The starting design is a 78-residue minibinder that lays its third helix and second strand against a DUF6036 domain-containing protein from the Terrabacteria group. Every structure and binding outcome here comes from computation, not experiment.

Target sequence: MTEQPALDAAQLLAALDRHQVDCVLIGGMAVQAYGHVRTTVDLDVIAAWTPENLRRLAGALDELGARLRGVDADLLGIDLSDPAQLYDGGNFLMRTRHGDLDVFAVDQTAGAPTSYEALRARAVSVEVLGARILIAHPEDLIRMKTAASSFRDRPEAKRRQDLDDIAVLERLRAELDKAAAAKPTRGARDTGESP

Starting binder sequence: RTLTLRLAGSPEEIEANLREVLRRAGATEEEVRRNAEEFREAVARGEEPAGAMIRLIWIFLLASILAGDYVVRINFEQ

Predicted structure:
Amino acid sequence: MTEQPALDAAQLLAALDRHQVDCVLIGGMAVQAYGHVRTTVDLDVIAAWTPENLRRLAGALDELGARLRGVDADLLGIDLSDPAQLYDGGNFLMRTRHGDLDVFAVDQTAGAPTSYEALRARAVSVEVLGARILIAHPEDLIRMKTAASSFRDRPEAKRRQDLDDIAVLERLRAELDKAAAAKPTRGARDTGESP
Amino acid sequence: RTLTLRLAGSPEEIEANLREVLRRAGATEEEVRRNAEEFREAVARGEEPAGAMIRLIWIFLLASILAGDYVVRINFEQ
Repeated sequence: MTEQPALDAAQLLAALDRHQVDCVLIGGMAVQAYGHVRTTVDLDVIAAWTPENLRRLAGALDELGARLRGVDADLLGIDLSDPAQLYDGGNFLMRTRHGDLDVFAVDQTAGAPTSYEALRARAVSVEVLGARILIAHPEDLIRMKTAASSFRDRPEAKRRQDLDDIAVLERLRAELDKAAAAKPTRGARDTGESP
Repeated sequence: RTLTLRLAGSPEEIEANLREVLRRAGATEEEVRRNAEEFREAVARGEEPAGAMIRLIWIFLLASILAGDYVVRINFEQ
């Protein structure tokens, strides 16, 4: 296996889509989908942690040739093809033939843990690079990145990237708020439109 | 109900697709003109044309996309 292959997000997303993995895209690729054009080196998702979904995930990981990354990954003895072993964990940082893929049961950042179910409620369905996927709502991305950027162990480059991402997402949120204020509720006391 | 964002090309080509997508999404001609003007101003201020288009589409369509009325197709360059 070569070291780190270049990210091929289309192939990663296609595998998740083909195997019908219930997940929500977060991190840098989600921010790009909202208009922040930048290089992303890995794909991050929060997946549903149910036995049925973990069987689908295991199938996708097997197709991708996924292995845990890190100095002692092989010594952990985790079989990524076994849904029960996935169930017992919650954070899988993996290298595939198409780049790095990180899968989480929850975002454990400070504050409120965020699960698939919490994100799904307002996740946005899109087609990215030919694959159908849910992306986290901008407000959820801001919350997660703000929490991540506050960790003392966060590498400086990652913290700066988080802050740049947050700035783009906050501008988008402000524009969405402005657009909503310009279109008041269409009730009995509308703005004088006539049929 | 798939709206394709064509993000490659000159700023003028990206603006043409912005107008087309807004019309397919039911924007009035006044809304189309207003968004096209904002796009040109954003690019003049130095915003990447692809990013400006994506942002304006989300501002116009997020509620409709959340309601399931449209799916946006985004193929940005790697």

On the binder's helix, Ile54 rests on target Tyr34 and Gly35, while Trp58 touches target Tyr34, Val124, Val126 and Ile135 and hydrogen-bonds to the backbone of Ala33. Binder Ile59 and Leu62 meet a target helix at Glu175 and Leu176. The binder's strand pairs with the target through backbone hydrogen bonds from Val72 and Ile74 to target Glu127 and Leu129.

The first candidate is I65V, in the loop after the third helix, where Ile65 packs against target Val124. It scores above the starting design and becomes the best design so far. Valine, one carbon smaller, only grazes target Val124 and Ser125, and binder Trp58 loses touch with target Ile135. These lighter contacts do not explain the gain.

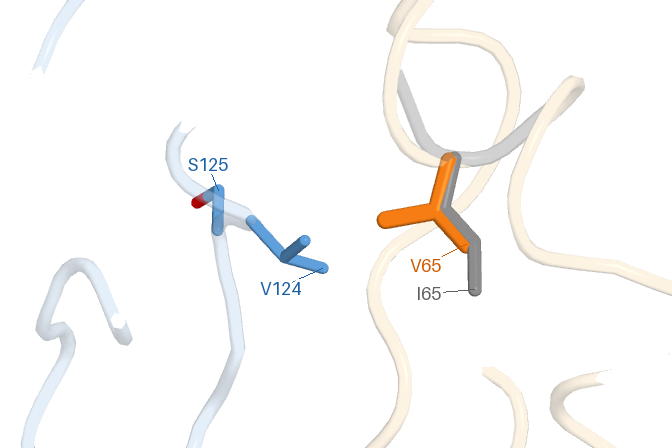
I65V beside target Val124 and Ser125, with the old side chain gray, the new one orange and target residues blue. In every panel, a dashed line is a polar contact in that particular model; the text counts only contacts that most of the models share.

E31D/L66N changes Glu31 in the second helix, whose initial salt bridge to target Lys183 is no longer steady, and Leu66, a loop residue resting on target Val124. The pair is expected to hurt. Asp31 bridges to Lys183, but Asn66 makes no lasting contact and binder Leu62 also leaves Val124. Losing a hydrophobic side chain may outweigh the salt bridge, though the two effects cannot be separated.

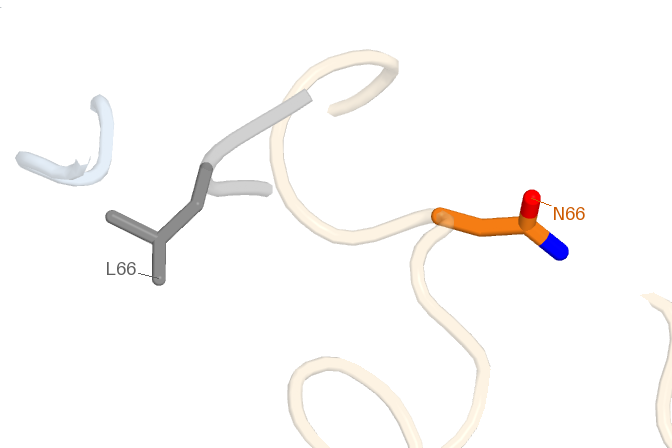
L66N, with no target residue near enough to be drawn.

R55D reverses the charge of Arg55, a third-helix residue that forms a salt bridge with target Glu175 in the best design so far. It is predicted to be severely damaging. No reliable binding pose emerges, plausibly because aspartate turns an attraction to Glu175 into repulsion.

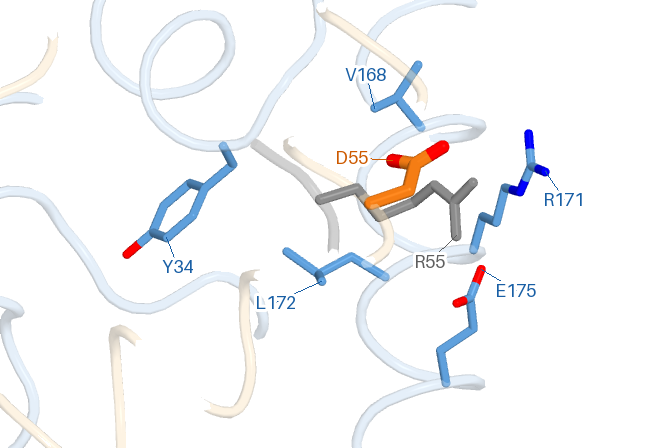
R55D overlaid near target Tyr34, Val168, Arg171, Leu172 and Glu175.

V65G removes the loop side chain that brushes target Val124 and Ser125. It is predicted to be tolerated, with no gain, so Val65 stays. Gly65 has no steady contact and the pose shifts: binder Leu62 and Leu66 leave target Val124, while Ile59 and Ala63 gain target Leu172, Leu176 and Ala179. Packing on the target helix may make up for what is lost.

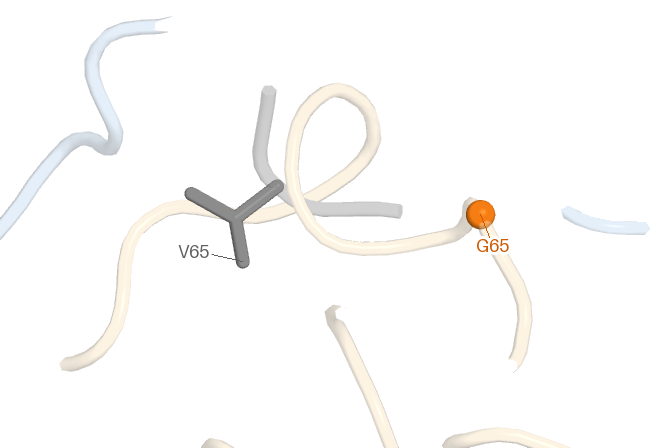
V65G, with no target residue within drawing range.

In I59V/N75M, the replaced residues are helical Ile59, which lies against target Glu175, and Asn75 on the second strand, which hydrogen-bonds to the backbone of target Leu129. This candidate scores level with the best design so far and is not kept. Val59 still reaches Glu175, Met75 makes no stable contact, and binder Val71 picks up target Arg132. The Asn75 hydrogen bond appears dispensable here.

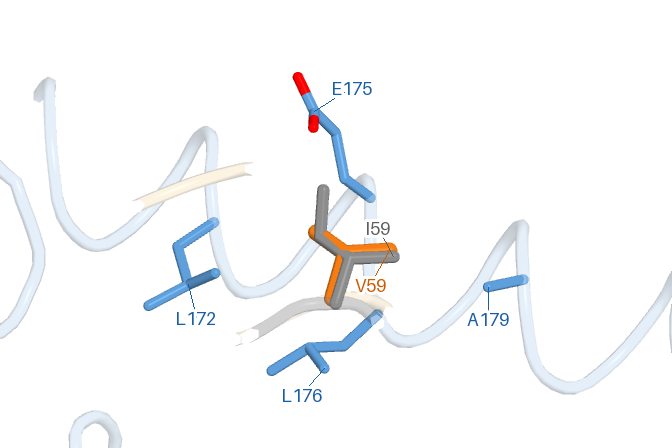
I59V among target Leu172, Glu175, Leu176 and Ala179.

G51N/N75Q adds a side chain at Gly51, which skims target Gly35 and Val37 from the third helix, and lengthens Asn75, the partner of the target's Leu129 backbone. It underperforms badly in silico. The binder has no convincing placement. Asparagine may crowd a close approach that glycine allows, but glutamine could also contribute.

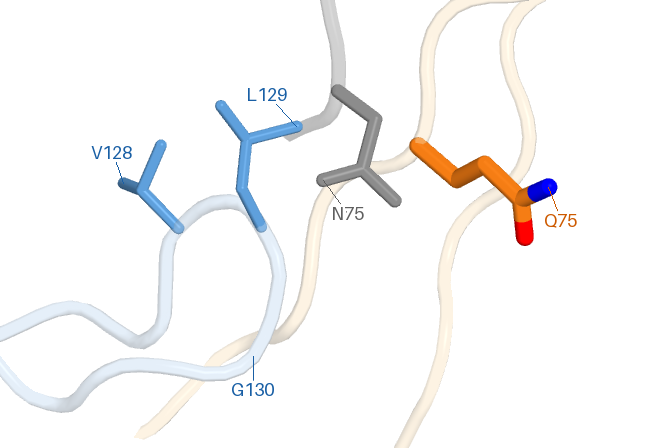
N75Q next to target Val128, Leu129 and Gly130.

L66S puts a small polar residue in place of the loop leucine that touches target Val124. The result is expected to be a weaker binder. Ser66 has no lasting contact, and binder Leu62 comes off Val124 too. Leucine's hydrophobic bulk probably helps seat this region, although V65G loses the same contacts without penalty, so they cannot be the whole explanation.

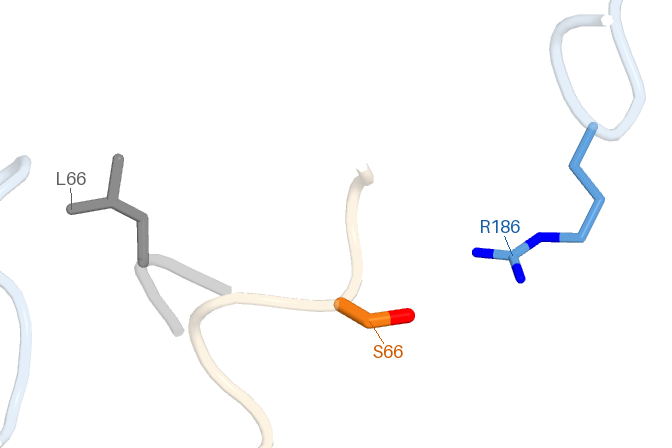
L66S shown with target Arg186.

N75R trades the asparagine bonded to the target's Leu129 backbone for a long, positive side chain. It scores far below the best design so far. No dependable pose is found. Since the methionine candidate copes without that hydrogen bond, arginine's charge or bulk is the likelier problem.

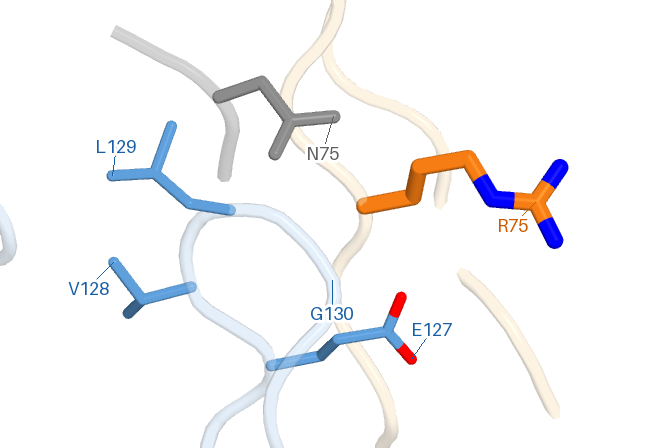
N75R overlaid beside target Glu127, Val128, Leu129 and Gly130.

V72R alters a strand residue that meets target Glu127 backbone to backbone. The replacement is expected to hurt greatly, and the complex cannot be modelled with confidence. Arginine has the same backbone groups, so the cause may be indirect: branched, hydrophobic valine favors strands and may hold this one in shape for pairing.

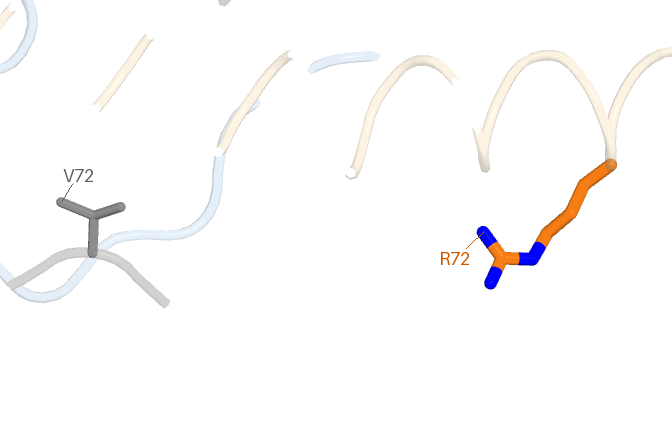
V72R, with no target residue close enough to appear.

V65K/F76L changes two loop residues: Val65, in light contact with target Val124 and Ser125, and Phe76, which covers target Met29, Gln32, Ala33 and Val128. It is predicted to be tolerated without improvement and is set aside. Lys65 makes no steady contact, and Leu76 retains only Met29 and Val128. Binder Leu62 and Leu66 leave target Val124, while Ile59 and Ala63 gain target Leu172, Ala179 and Ala180, which may compensate.

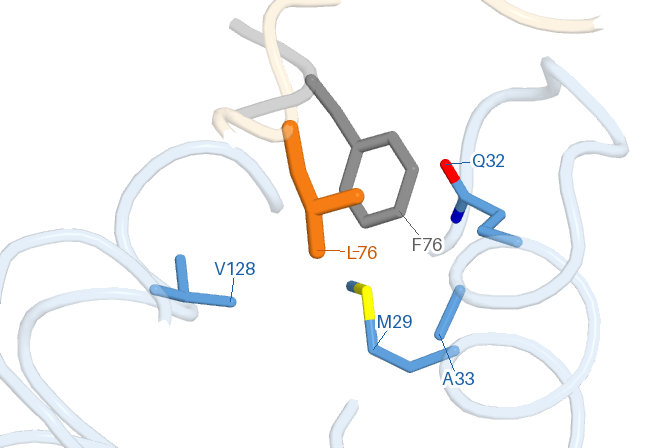
F76L against target Met29, Gln32, Ala33 and Val128.

R73N takes out a strand arginine that both packs against target Glu127 and forms a salt bridge with it. In silico it performs about the same, and Arg73 stays. Asn73 keeps the packing, and binder Val71 now touches Glu127 as well. The charge pair seems to add little, as is common for exposed salt bridges.

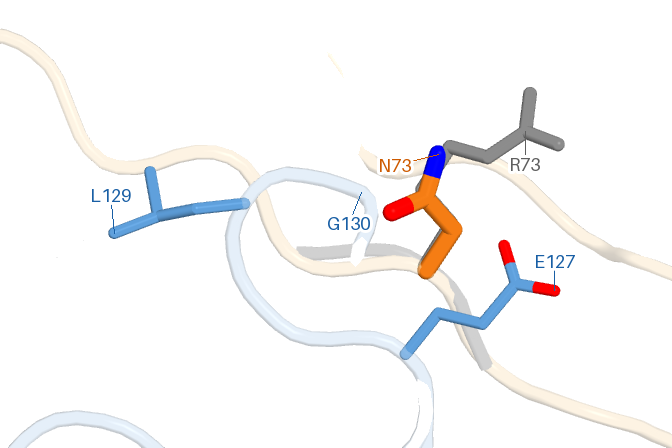
R73N near target Glu127, Leu129 and Gly130.

L66F/N75Q enlarges both the leucine on target Val124 and the asparagine bonded to the target's Leu129 backbone. It scores below the best design so far. Neither new side chain holds a contact, and binder Leu62 loses Val124. With asparagine, serine and phenylalanine all appearing in lower-scoring candidates, position 66 may need leucine's shape as well as its hydrophobicity, though Gln75 clouds this case.

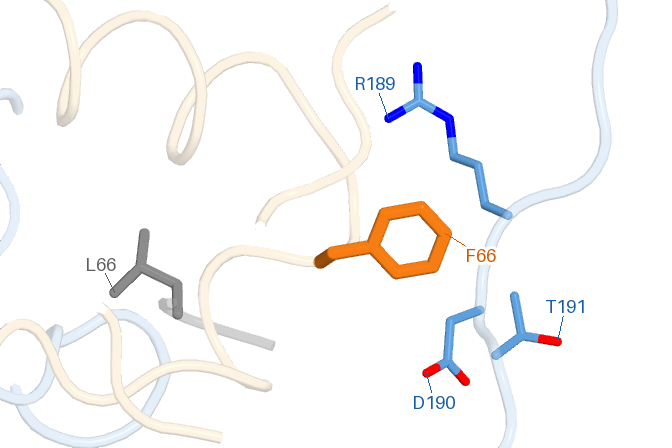
L66F shown with target Arg189, Asp190 and Thr191.

V65I/R73Q restores isoleucine where Val65 grazes target Val124 and Ser125, and neutralizes Arg73, the salt-bridge partner of target Glu127. This is expected to be a much weaker binder. Ile65 touches the same residues lightly, and Gln73 packs on Glu127 without the bridge. Undoing the earlier gain may account for part of the drop, but R73N loses the bridge harmlessly, and the contacts do not explain so large a fall.

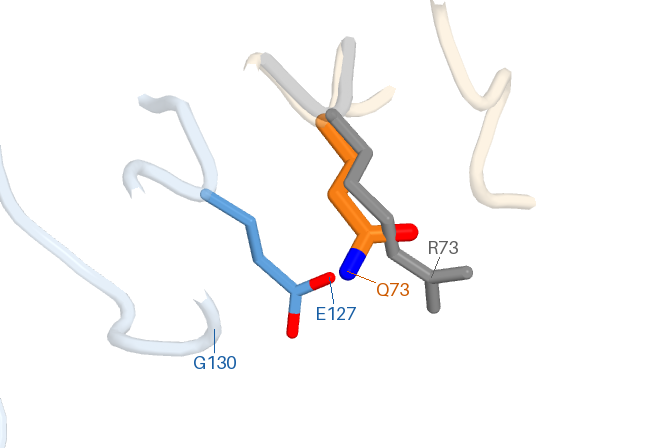
R73Q beside target Glu127 and Gly130.

T2I/I74Y replaces first-strand Thr2, which has no steady target contact, and second-strand Ile74, which touches target Ala33 and pairs with the backbone of Glu127 and Leu129. The combination is predicted to be advantageous and becomes the best design so far. In a shifted pose, Tyr74 packs on target Ala33, Val126 and Val128 and hydrogen-bonds to the Ala33 backbone, keeping the Glu127 pairing but not that with Leu129. Binder Leu66 also gains target Leu176. A ring with a polar tip plausibly suits this hydrophobic patch with its available backbone group, but Ile2, though it has no steady contact either, may share the credit.

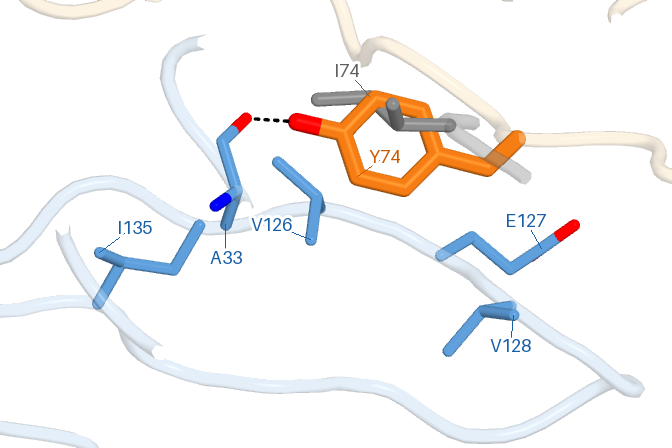
I74Y among target Ala33, Val126, Glu127, Val128 and Ile135.

V72A/Y74F trims both strand residues that pair with target Glu127, shrinking Val72 and removing the hydroxyl with which Tyr74 reaches target Ala33. It is predicted to be highly damaging and yields no trustworthy pose. The lost hydrogen bond could matter, as could alanine's weaker support for a strand, which would fit the V72R result.

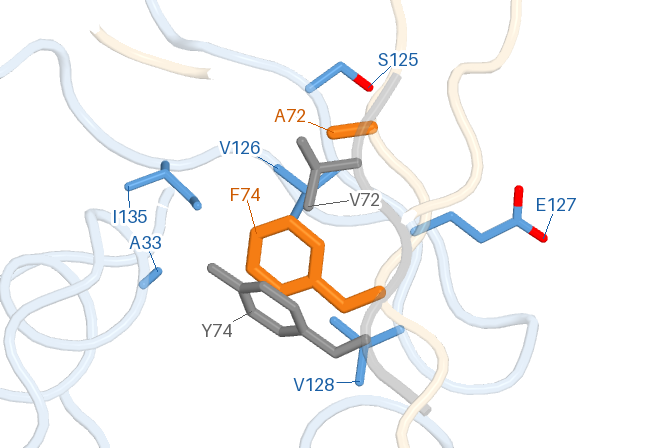
V72A/Y74F with target Ala33, Ser125, Val126, Glu127, Val128 and Ile135.

S64N/V71T changes Ser64 at the end of the third helix and Val71 on the second strand, neither of which has a steady target contact in the best design so far. It outperforms that design in silico and is kept. Thr71 hydrogen-bonds to target Ser125 and packs along Ser125, Val126 and Glu127, while Asn64 brushes target Lys183. Threonine keeps valine's branched shape and adds a hydroxyl, which probably suits this strand edge, though neither replacement is tested alone. The pose shifts again: binder Arg55 regains its bridge to target Glu175, and Ile59 meets target Leu172. In exchange, binder Trp58 loses its hydrogen bond, Leu62 and Leu66 leave target Val124, and binder Glu38 comes near the like-charged Glu175.

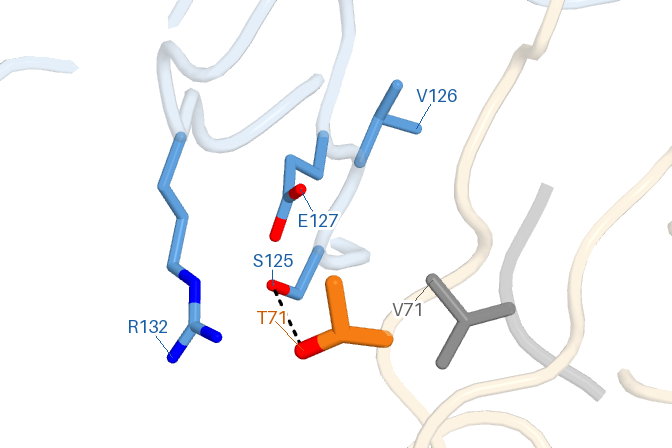
V71T alongside target Ser125, Val126, Glu127 and Arg132.

This last candidate is the best overall. It carries T2I/S64N/I65V/V71T/I74Y, has a confidently modelled interface, and is expected to be a much stronger binder than the starting design.

Final binder sequence: RILTLRLAGSPEEIEANLREVLRRAGATEEEVRRNAEEFREAVARGEEPAGAMIRLIWIFLLANVLAGDYTVRYNFEQ

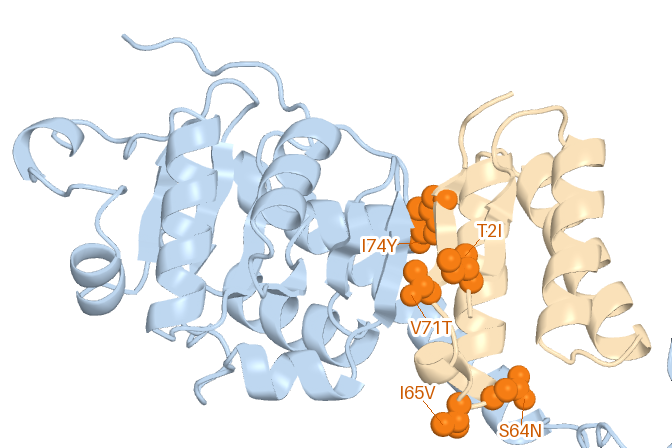
The final complex, with the target pale blue, the binder pale orange and side chains that differ from the start as orange spheres.

Against this target, the predictions favor a strand paired with the backbone of target Ser125 and Glu127. The best-scoring version has a small hydroxyl side chain at binder position 71, branched hydrophobic valine at 72, and tyrosine at 74 to cover target Val126 and Val128 while bonding to Ala33. Beside it, the helix supplies a hydrophobic face: binder Ile54 and Trp58 around target Tyr34, and Ile59, Leu62 and Ala63 along target Leu172, Leu176, Ala179 and Ala180. Positive Arg55 suits target Glu175. Leucine is preferred at binder position 66 and valine over isoleucine at 65, although neither has a steady contact in the final model.

Binder positions 59, 65, 73, 75 and 76 accept some variation in the models, but that freedom depends on the replacement. The predictions argue against aspartate at 55, serine at 66, and arginine at 72 or 75. With less certainty, because they appear only in pairs, they also disfavor asparagine at 51 or 66, phenylalanine at 66 or 74, alanine at 72, and glutamine at 73 or 75.